User: The target is adenylate kinase from Candidatus Uhrbacteria: MPKLIIGLVGQAGCGKGTAANFLKENYQAGYIRFSAILGDILESLAVTKTRENFIKISGAVRQEFGEDVLSYAVERVALNTPEDIVIVDGIRRPEDIVALEPLPQFKLVAIQVSPELRFERMKKRGEKAEESQMSWEQFQKEGQAPTEVTIPSVMSRAWKTIENEGTKEAFESTVREMMTELGF
The starting minibinder is: SLEDLQDQLDELIDEFIDVGALFERAARQDDDARRARLEAAVEEADARFDRIERAYEEELEEEEQ

A model of the two together, with the target as the first chain:
Amino acid sequence: MPKLIIGLVGQAGCGKGTAANFLKENYQAGYIRFSAILGDILESLAVTKTRENFIKISGAVRQEFGEDVLSYAVERVALNTPEDIVIVDGIRRPEDIVALEPLPQFKLVAIQVSPELRFERMKKRGEKAEESQMSWEQFQKEGQAPTEVTIPSVMSRAWKTIENEGTKEAFESTVREMMTELGF
Amino acid sequence: SLEDLQDQLDELIDEFIDVGALFERAARQDDDARRARLEAAVEEADARFDRIERAYEEELEEEEQ
């Protein structure tokens, strides 16, 4: 049973990957992602892990077992993880944390970055992915997609909001300070 | 980097599982307008996935040379 479960939430380009990697490398954190749970189900059924099949299985389990069913699945995996610290990634909606929020060791951490800086970071990433042509208007439109609009409401429920406006090293120092506050 | 591109692919898969929940909700509410918006979002996410997957394969080839 872990001593700490950190939920990470933030808008695209916020630096969730940097925080997760820092915690994995410096605190030996375990890592859980919602998509991996569904992928394991598809694999157990011998169903190919295609984008369409992820959509289908997600909808089916939520239809039959509740919109919050995956939060309970993540809770079970997290509580059985051998590491002292576990990261939960892929949080996008309030339903994703229903089972986790009551846990005393659960800490939801929001990562905040100004829209302008997130846009610049995503443009830089996209140069290799042929997304360097993204306009400011397209960036704002993608932030309003049905899959993205709930993220700010989840961020508002965070135990702590940390900012990632500077260097990678400054952000990693912020994460380390947060961990010291939590007793690690 | 390959790690960064893989993280982006994983984020897109998380978006696809979110779409599954939203399609189920739209069907239950008989909401054709929301379904249409979701279909458009899926098409955009599919296009992003394909572009990032190609970039991943190209970076793999560069590292193997």
Where does it sit?

Reply: Its first helix lies against a largely hydrophobic patch of target F34, L38, F54 and I55, and pairs acidic side chains with target R33, R92 and R93. Its second helix reaches target R51 and the loop from K128 to E131. All structures and effects on binding here are computed, not measured.

User: What does the binder replacement I17W do?

Reply: It scores far below the starting design, our reference. I17 nestles against target F34, S35, L38 and F54, whereas with tryptophan the binder cannot be placed reliably. The ring is probably too bulky for this pocket.

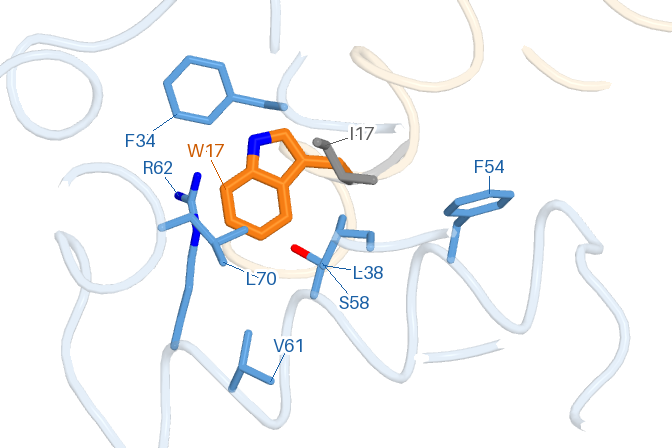
I17W near target F34, L38 and F54, with the old side chain gray, the new one orange and target residues blue. Throughout, dashed lines are the polar contacts of just the one model drawn; a bond that most other predictions lack is treated as absent in the text.

User: And A41Q?

Reply: The calculation favors it, so it becomes the reference. Alanine only grazes target P146. The longer, polar glutamine rests against target A145 and T147 and hydrogen-bonds to T147, which may outweigh binder E15 losing its hold on that threonine.

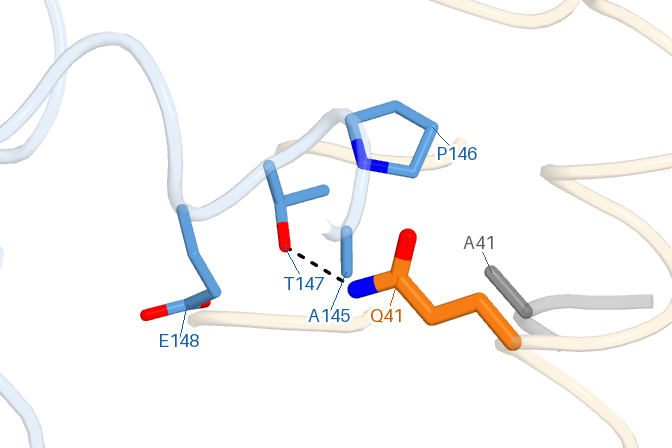
A41Q beside target A145, P146 and T147.

User: What about D4N+R48G?

Reply: This pair scores below the reference. D4 hardly reaches target R125, and asparagine makes no lasting contact. Glycine gives up R48's salt bridges to target E131 and E142 and tends to destabilize helices, making it the likelier cause, though the step cannot separate them.

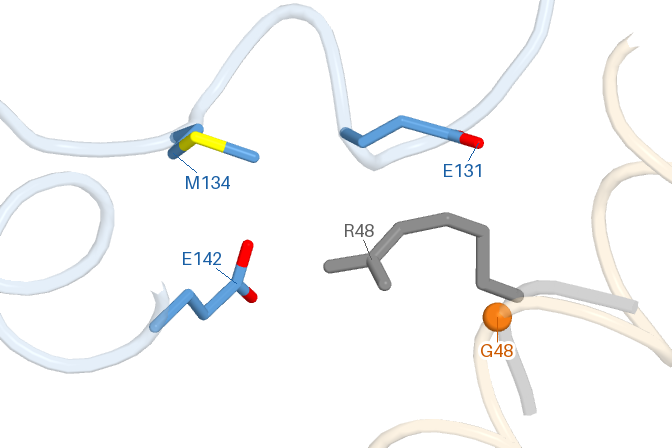
R48G with target E131 and E142.

User: How does F16I+F49W fare?

Reply: It is expected to be a weaker binder. Position 16 still meets target R51 and I55, and position 49 still meets target R51. Elsewhere, binder D18 loses its salt bridge to target R92, but neither replacement can be singled out.

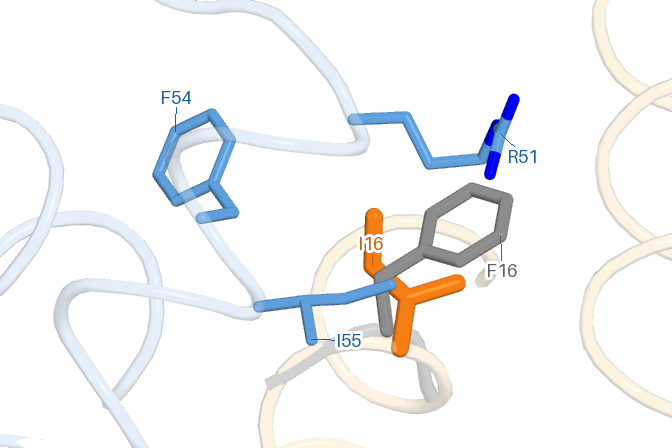
F16I near target R51, F54 and I55.

User: And V19N+D50Q?

Reply: The calculation disfavors it. V19 brushes target I55 and T147, and asparagine brushes only T147. Neutral glutamine cannot keep D50's salt bridge to target R51. Either the lost charge or the more polar position 19 could be responsible.

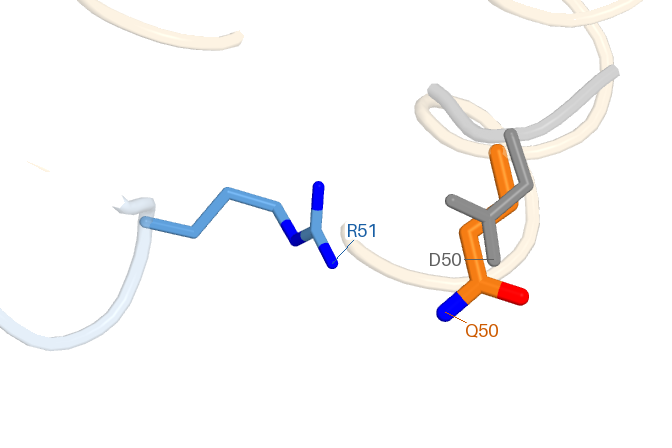
D50Q facing target R51.

User: What happens with F16L+R28H?

Reply: It scores above the reference, and both replacements are kept. Leucine preserves phenylalanine's contacts with target R51 and I55, while histidine trades a salt bridge with target E67 for packing against Q63. Binder I13 also gains contact with target R51. The fit may be closer, but the credit cannot be divided.

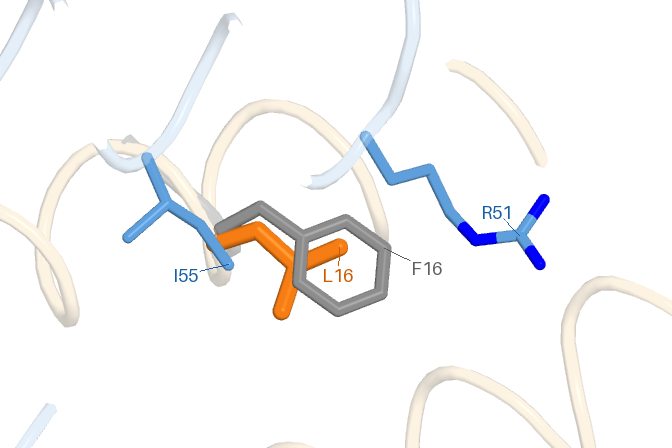
F16L beside target R51 and I55.

User: What about F49W alone?

Reply: It scores below the new reference. Both rings lie against target R51, but binder D18 loses contact with target R93, and binder R48 its salt bridge to target E142. The larger ring may shift the binder, which could also contribute to the F16I+F49W result.

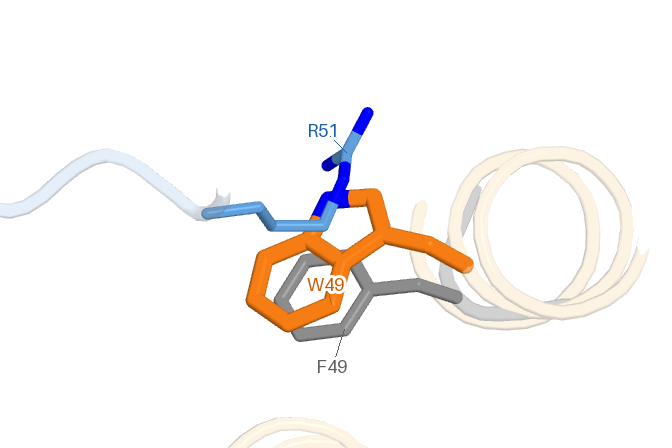
F49W next to target R51.

User: And Q8N?

Reply: A weaker binder is expected. Glutamine rests against target R125, and the shorter asparagine keeps that contact and even adds a hydrogen bond. The contacts do not explain the decline.

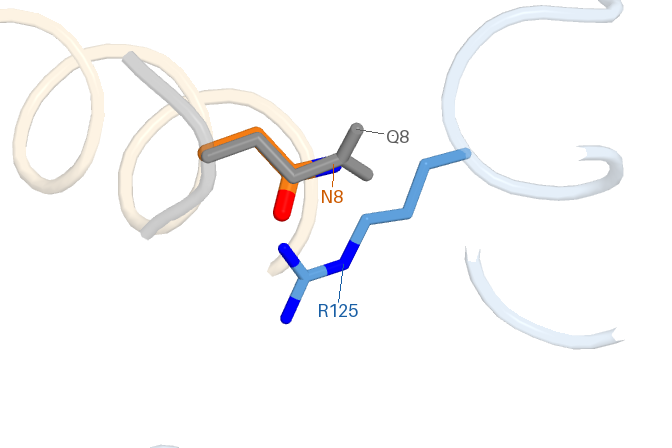
Q8N next to target R125.

User: How about D7R+L16V?

Reply: It is strongly disfavored. Beforehand, D7 skims target G17 and N21, and L16 meets target R51 and I55. Afterward, the model finds no dependable placement. Arginine might clash with this arginine-rich site, or valine might be too short and too poor a helix former.

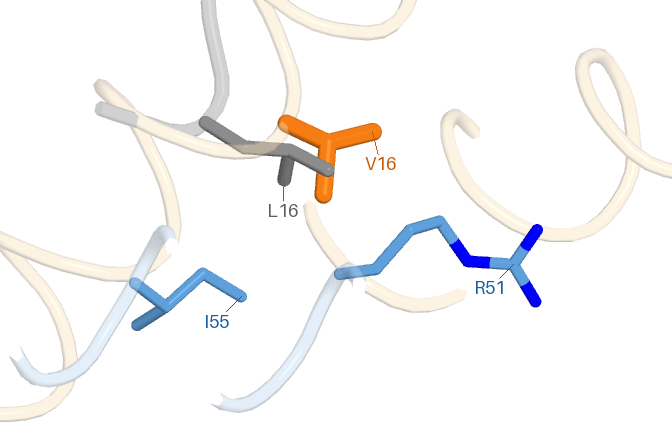
L16V near target R51 and I55.

User: And E15W+A21R?

Reply: This scores far below the reference, with the binder's position left uncertain. E15 sits near the like-charged target E148, and A21 lies against target R62. Any relief of acid repulsion may be overwhelmed by tryptophan's bulk or by crowding one arginine against another.

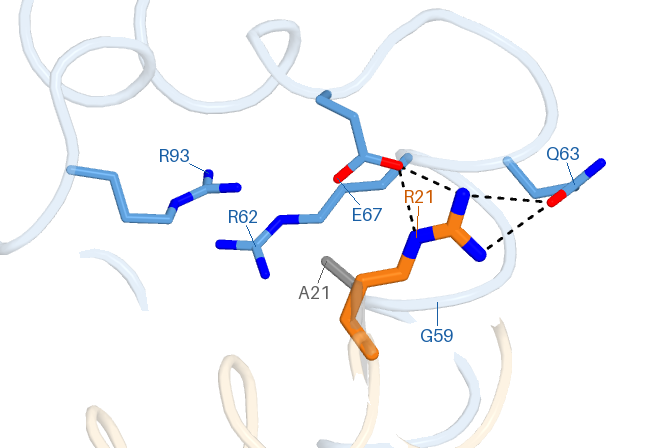
A21R among target R62, Q63 and R93.

User: What does I17L do?

Reply: It is expected to be a stronger binder and becomes the reference. Leucine touches the same target residues, F34, S35, L38, F54 and S58, and the backbone hydrogen bonds to S58 and R62 remain. No new contact explains the gain. Leucine may simply fit better, or steady the helix, without tryptophan's bulk.

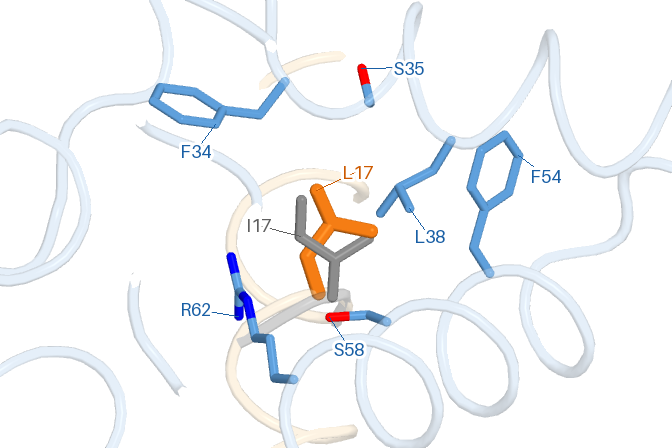
I17L among target F34, L38, F54 and S58.

User: And Q8M+I52V?

Reply: The calculation favors the pair, and both carry forward. Flexible, nonpolar methionine keeps glutamine's contact with target R125 and extends to G126. Valine meets target A129, where isoleucine has no stable partner. Binder E3 also gains a salt bridge to target K168. Closer packing along this loop is a plausible reason, with neither replacement isolated.

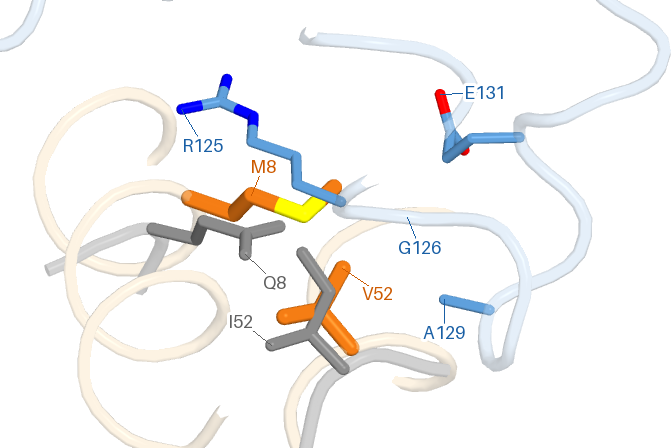
Q8M+I52V along target R125, G126 and A129.

User: What about D46N?

Reply: It scores about level with the reference, which stays unchanged. A hydrogen bond replaces the salt bridge to target R51. That may suffice because binder D50 still supplies a negative partner.

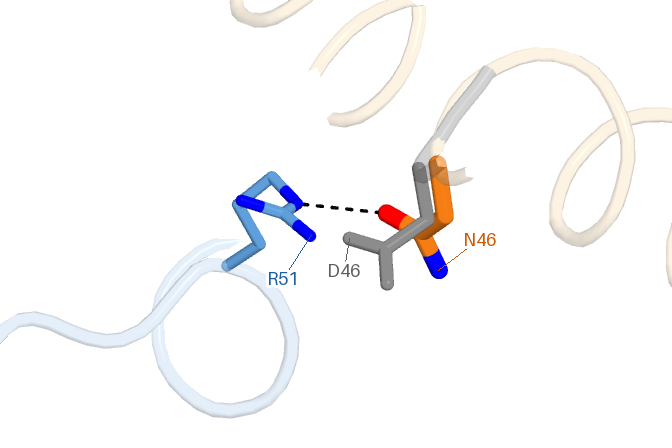
D46N facing target R51.

User: How does D18V+R48K fare?

Reply: It scores below the reference. Valine packs against target R92, R93 and T147 but forfeits aspartate's salt bridges to R62 and R92. Lysine, though positive, only rests against target E131, without arginine's salt bridges to E131 and E142. Lost charge pairing at either position could explain it.

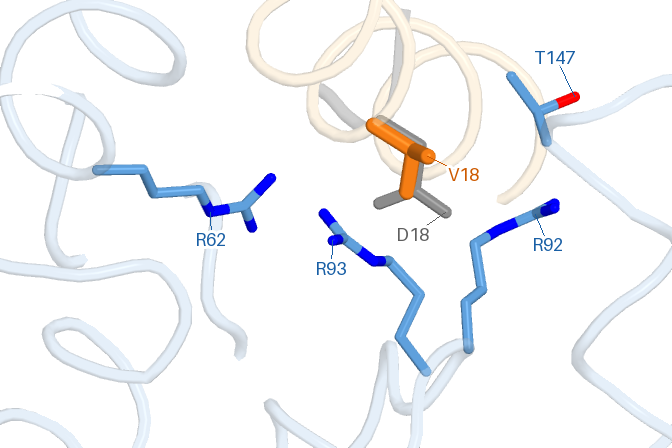
D18V among target R62, R92, R93 and T147.

User: And E11D?

Reply: The calculation disfavors it. E11 touches target A12, hydrogen-bonds to the G13 backbone and forms a salt bridge with R125. The shorter aspartate pairs with target K16 instead, suggesting that reach matters as well as charge.

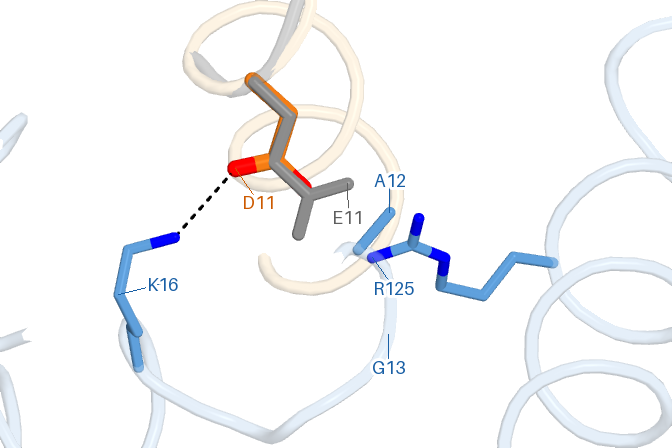
E11D near target A12, G13, K16 and R125.

User: What about L5M+E11Q?

Reply: It is expected to be a much weaker binder. L5 barely reaches target R125, while methionine settles against target A129. Glutamine loses E11's links to target A12, G13 and R125 and only skirts K16 and R33. Given E11D, losing those links probably contributes, though methionine may too.

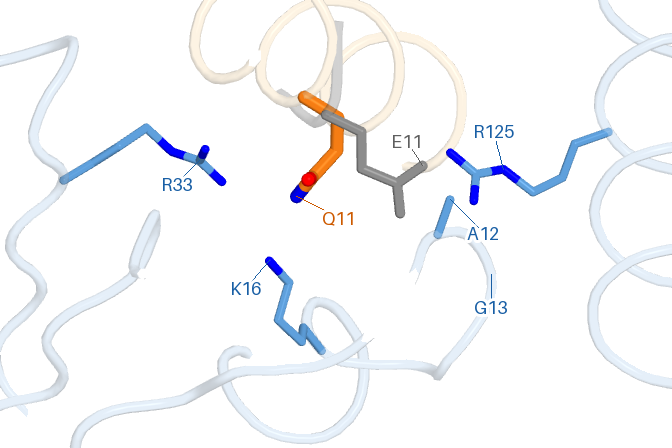
E11Q near target G13, K16, R33 and R125.

User: Which design is best overall?

Reply: The one carrying Q8M+F16L+I17L+R28H+A41Q+I52V, which scores far above the start and has a confidently predicted interface: SLEDLQDMLDELIDELLDVGALFERAAHQDDDARRARLEAQVEEADARFDRVERAYEEELEEEEQ

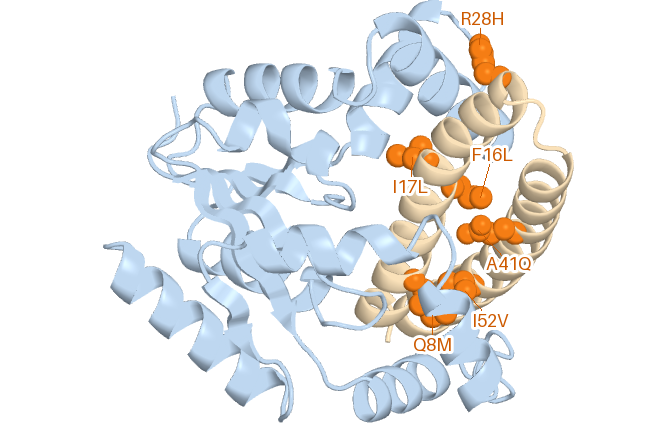
The final complex, with the target pale blue, the binder pale orange and side chains that differ from the start as orange spheres.

User: What does this target want from a binder?

Reply: The predictions favor a core of medium-sized hydrophobic side chains: leucine at binder position 17 against target F34, L38 and F54, flanked by I13 and L16. Around it, they favor keeping a full-length acid at 11 for target G13 and R125, and a hydrogen-bonding glutamine at 41 for target T147.

Evidence from paired replacements is less direct, but supports L16, M8, H28 and V52. It also supports keeping D18 for target R62 and R92, D50 for target R51, and R48 for target E131 and E142. Position 46 tolerates a neutral amide.

The calculation argues against tryptophan at 17 or 49 and against shortening Q8 to asparagine or E11 to aspartate. With less certainty, it discourages isoleucine or valine at 16, tryptophan at 15, arginine at 7 or 21, and removing the charge at 11.